# Shaping a minibinder against a mycobacterial CabE domain protein

Tyr37, an aromatic ring with a polar tip, stands out on a helical face of the target, a polyketide oxygenase CabE domain protein from Mycobacterium. The starting binder, 63 residues in three helices, lays its first and third helices against this tyrosine and a nonpolar stretch that includes the target's Leu21, Ile24, Phe25 and Met28.

Target sequence: MIMYSRAQLALIRPGAEVTALREIFAEMLAQPDVVRYLGDLVSGADIRYAAGPDDHPLVGRWVPDFAVANSRGTTRVAELARDGRPLLVDLTGQGVVEEAAAGIASRITVAAGRPVGDVPATALLVRPDGYVAWASAAPTPNIADLDGELNRWFGVTLT

Starting binder: SDAFYRRMFRRILAVGRRHAPDDPEKLEELERVSQFYLDDFEENGFSAAGLASYYDFVYNFVQ

Predicted complex (target, then binder):
Amino acid sequence: MIMYSRAQLALIRPGAEVTALREIFAEMLAQPDVVRYLGDLVSGADIRYAAGPDDHPLVGRWVPDFAVANSRGTTRVAELARDGRPLLVDLTGQGVVEEAAAGIASRITVAAGRPVGDVPATALLVRPDGYVAWASAAPTPNIADLDGELNRWFGVTLT
Amino acid sequence: SDAFYRRMFRRILAVGRRHAPDDPEKLEELERVSQFYLDDFEENGFSAAGLASYYDFVYNFVQ
């Protein structure tokens, strides 16, 4: 294994941007609700949203790197997620999640098709930062649950 | 207060802007994602979770 070269190690060290962000974070900690939120995340070393015990295992994690195949071709989810919009992925083969979201396609990115790669879900909702907000393994995902998650995270309503 | 959270959001965004002053594609990504968070804050109010999520985005953006 490898030690980075001295030049590479210097490039890894915190720069002015990271230093400024750490100062901003320290000021944010003056707010009690920020402190409570971070306390709920336990360590505070990696800012992630906590998943409940009944949530799909992907919730709160980086979206897996898979592709969505349909009649227009194959697109990697990582590419879809880079647009900075919430991403809704319908892998049901029936388009039921895509259809439910038709009225909000101006606010979120919707992709529907067959998964290429190992994906333990039939539908996923991905935040603009790449973390999974909601997922389902059901052959027909619960649309009411999806509506609730869209509203909670993004203030979006399917109806 | 909303004024405090708005100031933190703007300061975080400013760091991202300083990082990519001459890269139009990275700047466009920053502005697009930042606009989503701002719209969400305006519609649903500022939250610790939302602000932390945005902070994490910019933190990774400047790496």
């Amino acid at each position: 294994m490898i030690m980075y070269s001295r030049a590479q190690l210097a490039l890894i060290r915190p720069g002015a941007e990271v230093t400024a962000l750490r100062e901003i974070f320290a000021e944010m900690l003056a707010q009690p609700d920020v402190v409570r939120y971070l306390g709920d995340l336990v360590s505070g070393a990696d800012i992630r949203y906590a998943a409940g015990p009944d949530d799909h295992p992907l919730v709160g994690r980086w979206v897996p790197d898979f592709a969505v195949a349909n009649s227009r071709g194959t697109t990697r989810v990582a590419e879809l997620a880079r647009d900075g919009r919430p991403l809704l992925v319908d892998l049901t083969g029936q388009g039921v999640v895509e259809e439910a979201a038709a009225g909000i396609a101006s606010r979120i990115t919707v992709a529907a098709g067959r998964p290429v790669g190992d994906v333990p879900a039939t539908a996923l909702l991905v935040r603009p930062d790449g973390y999974v907000a909601w997922a389902s393994a059901a052959p027909t995902p619960n649309i009411a649950d999806l509506d609730g998650e869209l509203n909670r995270w993004f203030g979006v309503t399917l109806t | 207060s909303d004024a405090f959270y708005r100031r933190m959001f703007r300061r975080i965004l400013a760091v991202g802007r300083r990082h990519a002053p001459d890269d139009p594609e990275k700047l466009e990504e920053l502005e697009r994602v930042s606009q989503f968070y701002l719209d969400d804050f305006e519609e649903n109010g500022f939250s610790a979770a939302g602000l932390a999520s945005y902070y994490d985005f910019v933190y990774n953006f400047v790496q």

Every structure and outcome here is computed, with each verdict resting on a predicted interface and none on an experiment. Each step is compared with the incumbent, the best design so far. Substituted residues always belong to the binder, and the partners they touch belong to the target.

## The rim and the second helix

Q: Step 1 changes Arg18 to Phe and Glu43 to Phe. Arg18 grazes the target's Glu17 and Ala20, while Glu43 has no stable partner. How does the pair fare?

A: It comes out behind in the prediction and is dropped. The model cannot place the binder reliably. Trading charges for rings may be unhelpful at positions with so little to rest against.

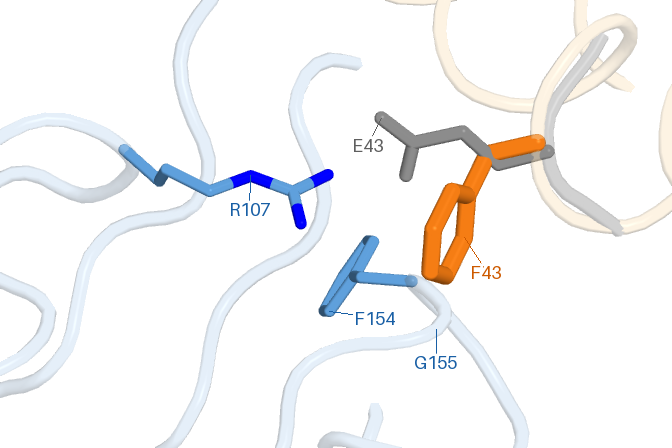
Glu43 to Phe, overlaid on the earlier pose near Arg107 and Phe154, with the old side chain gray, the new one orange and target residues blue. Each close-up shows one of several predicted models, with close polar atoms joined by dashes; the text goes by what most predictions agree on, which may be fewer bonds.

Q: Step 2 changes Phe36 to Trp, at a second-helix position with no lasting target contact. What follows?

A: The variant comes out ahead and becomes the incumbent. The pose shifts, and Trp36 lies against the target's Arg85, Pro86 and Phe154 and hydrogen-bonds to the backbone of Arg107. The binder's Asp40 also gains a salt bridge to Arg107. Tryptophan offers a broader ring and an NH donor, which probably help anchor this helix.

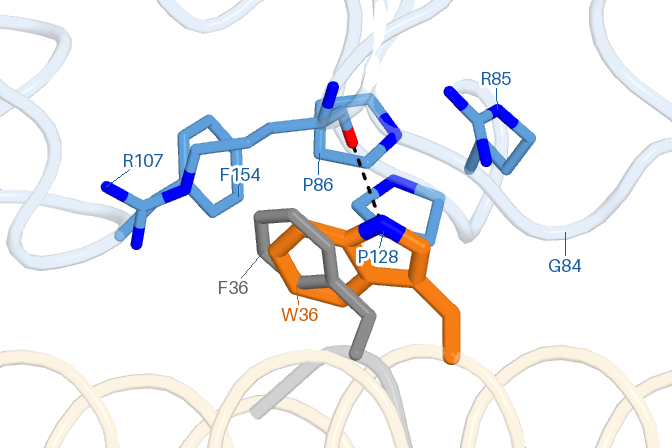
Phe36 to Trp, with target Arg85, Pro86, Arg107 and Phe154.

Q: Step 3 changes Pro21 to Ala, Asp40 to Gln and Ala52 to Val. Pro21 sits in a loop without target contacts, Asp40 pairs with Arg107, and Ala52 touches Tyr37. What happens?

A: The prediction is about level, so the incumbent stays. Gln40 hydrogen-bonds to Arg107, and Val52 adds Leu38. The extra nonpolar contact may offset the lost salt bridge.

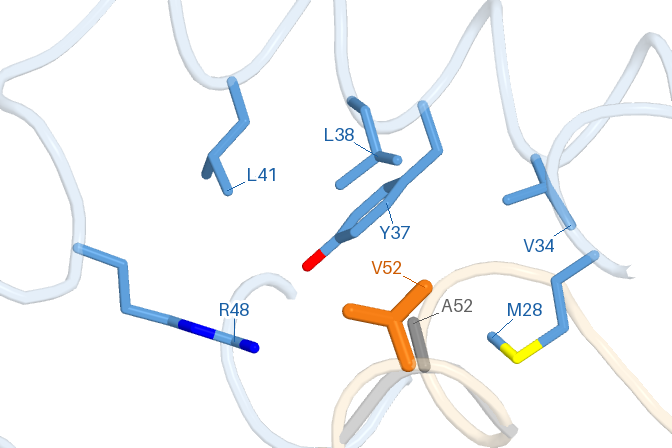
Ala52 to Val, with target Val34, Tyr37 and Leu38.

## The third helix and the Trp153 region

Q: Step 4 changes Ser53 to Arg. The serine touches the target's Trp153 and hydrogen-bonds to its backbone. How does arginine do?

A: It comes out far behind, with no dependable binding arrangement. The long side chain may be hard to fit where serine sits so close in this design.

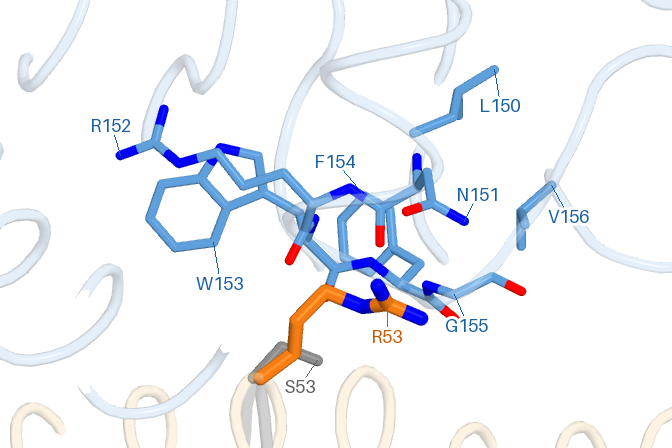
Ser53 to Arg, overlaid on the earlier pose near target Arg152, Trp153 and Phe154.

Q: Step 5 combines Asp40 to Gln, Ser53 to Arg and Tyr55 to His. Asp40 pairs with Arg107 and Ser53 bonds to Trp153. Tyr55 bonds to the backbone of Leu21 and rests against Leu21, Phe25 and Met28. What results?

A: Far behind is the verdict, and the binder's position is uncertain. Histidine is shorter and more polar than tyrosine, but Arg53 alone already does this much damage, so its share is unknown.

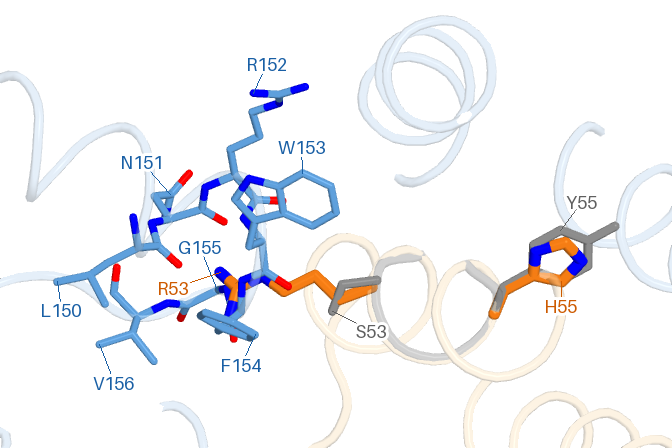
Tyr55 to His and Ser53 to Arg, overlaid on the earlier pose, with target Arg152, Trp153 and Phe154.

Q: Step 6 changes Met8 to Lys, Val15 to Met and Ser53 to Thr. Met8 touches Glu27 and Met28, Val15 touches Glu17 and Leu21, and Ser53 bonds to Trp153. Where does this land?

A: The prediction puts it far behind and finds no trustworthy placement. A charge beside the target's Met28 could be costly, though any of the three might be responsible.

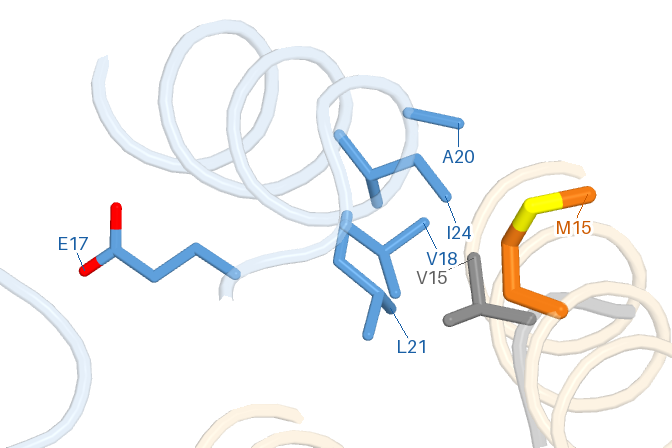
Val15 to Met, with target Glu17, Leu21 and Ile24.

Q: Step 7 changes Tyr5 to Phe, Asn44 to Ser and Asp56 to Pro. Tyr5 bonds to Asp33 and touches Val34, Asn44 touches Arg107, and Asp56 touches Leu41 and pairs with Arg127. What is the effect?

A: The design comes out behind. The pose shifts, Phe5 and Pro56 keep only the nonpolar contacts, and Ser44 loses its partner. The missing polar links probably matter, and proline may also distort the third helix.

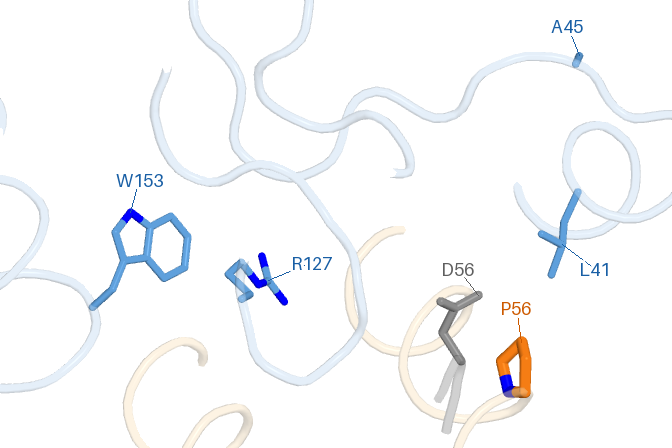
Asp56 to Pro, with target Leu41 and Arg127.

Q: Step 8 pairs Asp40 to Gln with Ser53 to Arg, at the residues bonded to Arg107 and Trp153 respectively. How does it compare?

A: It comes out far behind, without a credible docked structure. Removing the charge at 40 apparently does not suffice to accommodate Arg53.

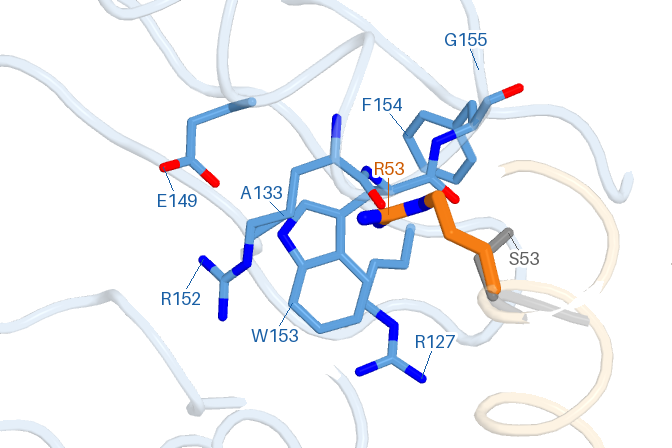
Ser53 to Arg, overlaid on the earlier pose near target Arg127, Arg152 and Trp153.

## Around Arg107, Trp153 and the helical face

Q: Step 9 changes Glu25 to Tyr, Glu29 to Ser and Asn44 to His. The glutamates only brush Arg82 and Asp129 respectively, and Asn44 touches Arg107. What comes of it?

A: This set comes out ahead, and all three substitutions are kept. Tyr25 still skims Arg82, Ser29 has no stable partner, and His44 rests against Arg107. Removing an acid near Asp129 may ease repulsion, but the contacts do not clearly explain the gain.

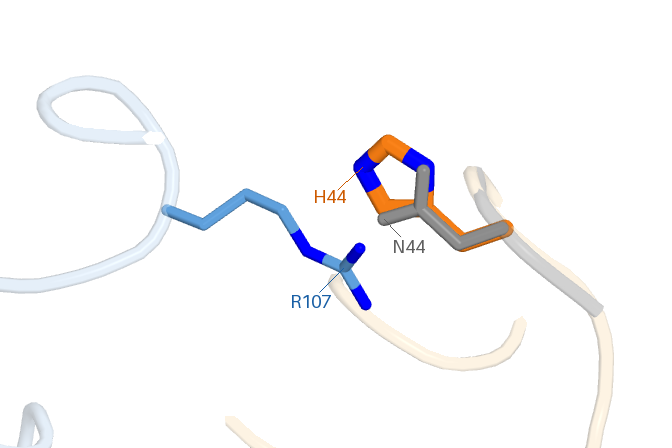
Asn44 to His, with target Arg107.

Q: Step 10 changes Trp36 to Phe, His44 to Asn and Ala52 to Val. Trp36 touches Arg85, Pro86 and Phe154 and bonds to Arg107. His44 also meets Arg107, and Ala52 meets Tyr37 and Leu38. What happens?

A: The variant comes out behind. Asn44 and Val52 keep the same partners. Phe36 retains Arg85 and Pro86 and adds Pro128, but loses Phe154 and the hydrogen bond. Given step 2, losing tryptophan is the likeliest cause.

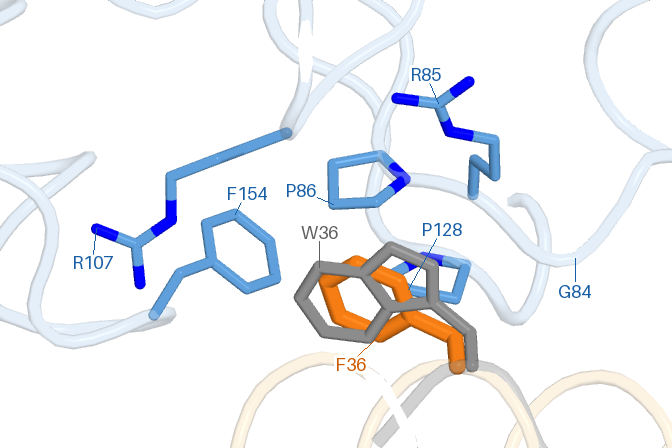
Trp36 to Phe, with target Pro86, Arg107 and Phe154.

Q: Step 11 changes Ser53 to Arg in the present incumbent, where the serine still bonds to Trp153. How does it fare?

A: In the prediction it comes out far behind. Arg53 only skims Arg48, Asn151, Arg152 and Trp153, and the binder's Asp56 loses its salt bridge to Arg127. Arginine seems unable to settle in here and replace serine's bond.

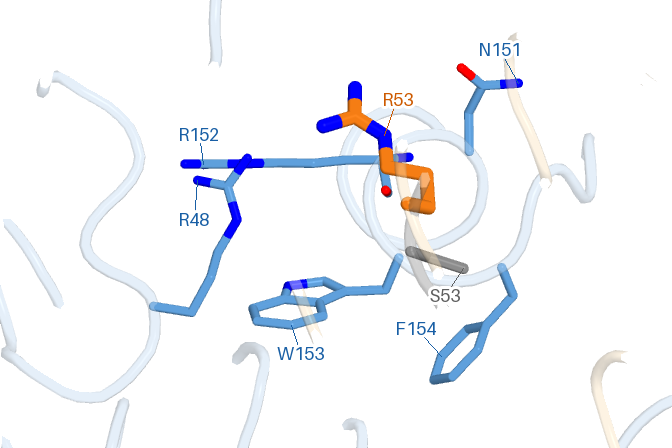
Ser53 to Arg, with target Arg48, Asn151, Arg152 and Trp153.

Q: Step 12 changes Arg18 to Tyr, Ala48 to Gly and Val62 to Leu. Arg18 grazes Glu17 and Ala20, Ala48 sits against Asp33, Val34 and Tyr37, and Val62 touches Glu17. What follows?

A: The trio comes out far behind, and its placement is unreliable. Glycine removes a well-surrounded methyl group and tends to loosen helices, making it a plausible but unproven cause.

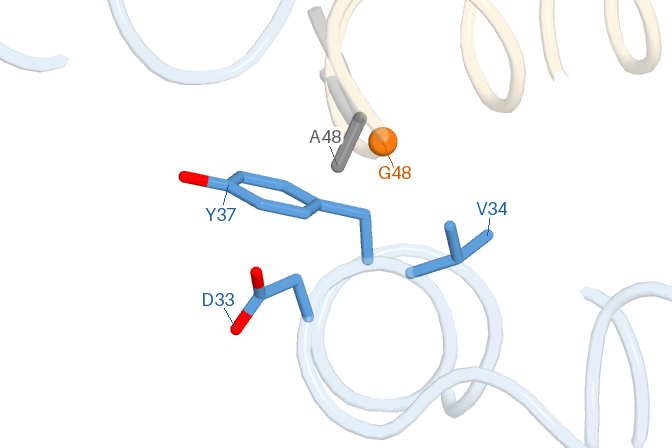
Ala48 to Gly, overlaid on the earlier pose near target Asp33, Val34 and Tyr37.

## The Gly84 and Pro128 loops and their neighbors

Q: Step 13 changes Val33 to Thr. The valine touches the target's Gly84 and Pro128. What does a hydroxyl do here?

A: The design comes out behind. Thr33 keeps Pro128 but loses Gly84. Its hydroxyl finds no target partner in this design, so it probably gives up nonpolar contact for no return.

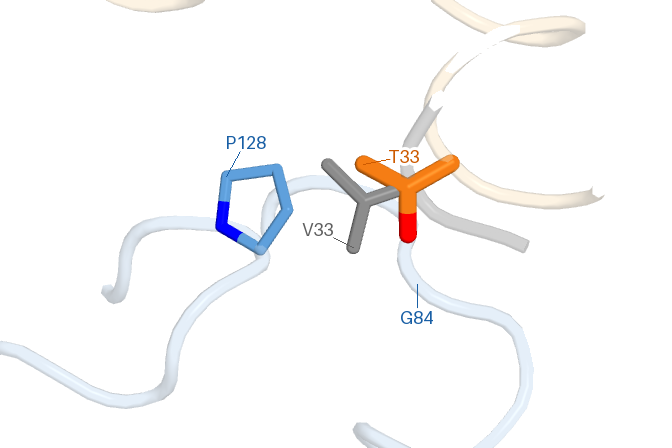
Val33 to Thr, with target Gly84 and Pro128.

Q: Step 14 changes Val33 to Leu, at the same spot between Gly84 and Pro128. How does that compare?

A: Leucine comes out behind. It leaves Gly84 and reaches Arg127, Pro128 and Asp129, while the binder's Arg32 loses its bond to Arg82 and Asp56 its salt bridge. The extra bulk likely disturbs neighboring contacts.

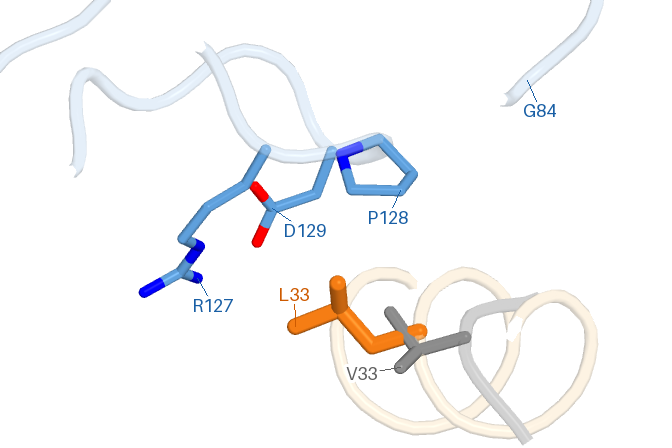
Val33 to Leu, with target Gly84, Arg127, Pro128 and Asp129.

Q: Step 15 changes Val15 to Ile, Trp36 to Leu and Ala52 to Trp. Val15 touches Glu17 and Leu21, Trp36 occupies the Pro86 and Phe154 patch, and Ala52 touches Tyr37 and Leu38. What results?

A: It comes out behind, and the pose shifts. Ile15 trades Glu17 for Ala20 and Trp52 adds Phe25, but Leu36 touches only Trp153. The binder's Phe4 and Met8 both leave Met28. Losing the ring at 36 and crowding position 52 could each contribute.

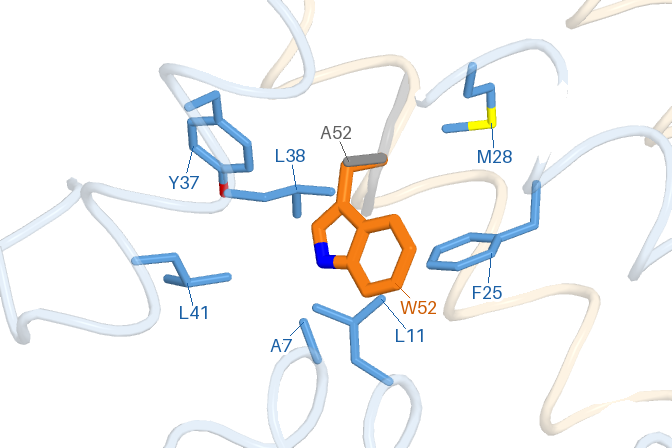
Ala52 to Trp, with the old binder overlaid on the new pose near target Phe25, Tyr37 and Leu38.

Q: Step 16 changes Ser29 to Arg, Val33 to Thr and Asp40 to Gln. Ser29 has no stable partner, Val33 touches Gly84 and Pro128, and Asp40 pairs with Arg107. What is the effect?

A: The combination comes out ahead and becomes the incumbent. Arg29 hydrogen-bonds to the backbone of Pro128, and Gln40 bonds to Arg107. Thr33 keeps both neighbors and bonds to the backbone of Gly84. That partner, missing in step 13, may explain why threonine now fits, though the credit belongs to the set.

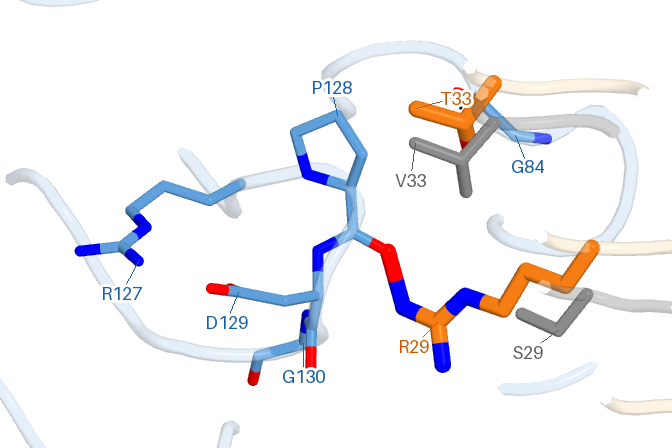
Val33 to Thr and Ser29 to Arg, with target Gly84, Pro128 and Asp129.

## Between Tyr37 and Trp153

Q: Step 17 changes Ala52 to Val and Ser53 to Arg. Ala52 touches Tyr37, and Ser53 bonds to Trp153. Where does the pair land?

A: It comes out ahead, and both substitutions are kept. Val52 adds Leu38. Arg53 bonds to the backbones of Asn151, Arg152 and Trp153 and lies against Trp153 and Phe154. Carbonyls at a helix end suit arginine's positive charge and several donors. Val52, the recent second-helix substitutions, or both may provide the positioning it lacked earlier.

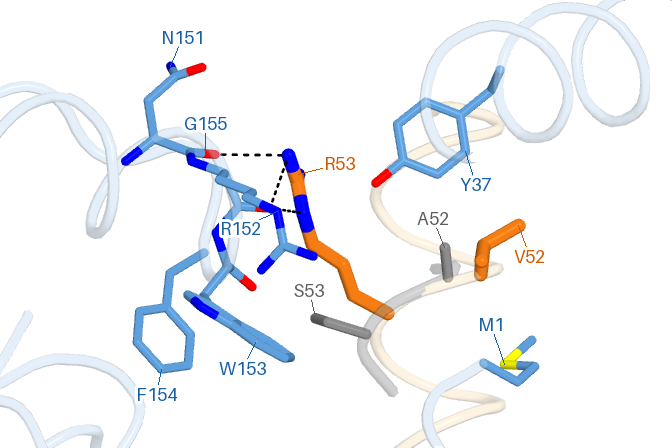
Ser53 to Arg and Ala52 to Val, with target Tyr37, Asn151, Arg152 and Trp153.

Q: Step 18 changes Arg11 to Lys, His19 to Asn and Arg53 to Val. Arg11 touches Ile24 and pairs with Glu27, His19 touches Glu17, and Arg53 bonds to the backbone from Asn151 to Trp153. What happens?

A: The prediction has it coming out behind. Lys11 keeps both partners, Asn19 loses Glu17, and Val53 merely touches Trp153. The lost backbone bonds are probably the main cost.

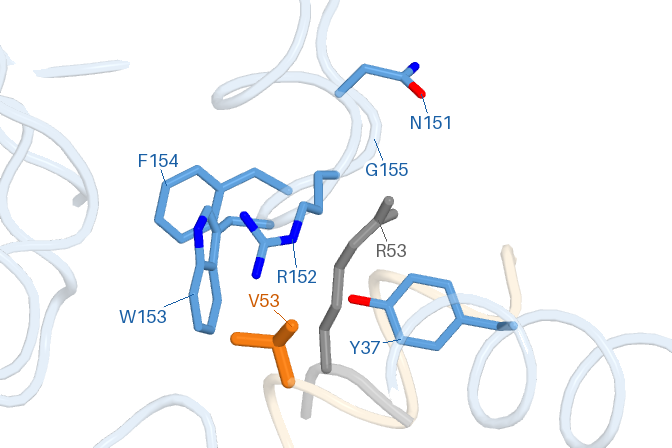
Arg53 to Val, with target Asn151, Arg152, Trp153 and Phe154.

## What the target wants

The best design is the one from step 17, which comes out far ahead of the start and has a confidently predicted interface. It carries Tyr25, Arg29, Thr33, Trp36, Gln40, His44, Val52 and Arg53.

Final binder: SDAFYRRMFRRILAVGRRHAPDDPYKLERLERTSQWYLDQFEEHGFSAAGLVRYYDFVYNFVQ

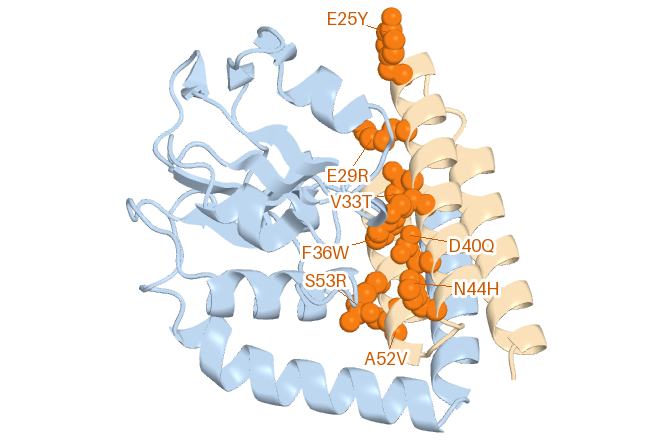
The final complex, with the target pale blue, the binder pale orange and the side chains changed from the start as orange spheres.

The predictions favor keeping nonpolar cover over the target's helical face, supplied by the binder's Met8, Ile12, Val15, Leu51, Tyr55 and Tyr59, with Arg11 paired to the target's Glu27. Small nonpolar residues at binder positions 48, 49 and 52 suit the surface around Val34, Tyr37 and Leu38.

The clearest single preference is tryptophan at binder position 36, which covers the target's Pro86 and Phe154 and bonds to Arg107, with polar binder residues at 40 and 44 beside that arginine. Position 33 favors a compact, branched side chain. Threonine there and arginine at 53 are favored only in combinations where they bond to the target's backbone, and each comes out behind when introduced alone.

The predictions argue against leucine at 33 and smaller side chains at 36. Less certainly, since these are tested only in groups, they discourage glycine at 48, tryptophan at 52, proline at 56 and aromatic rings at 18.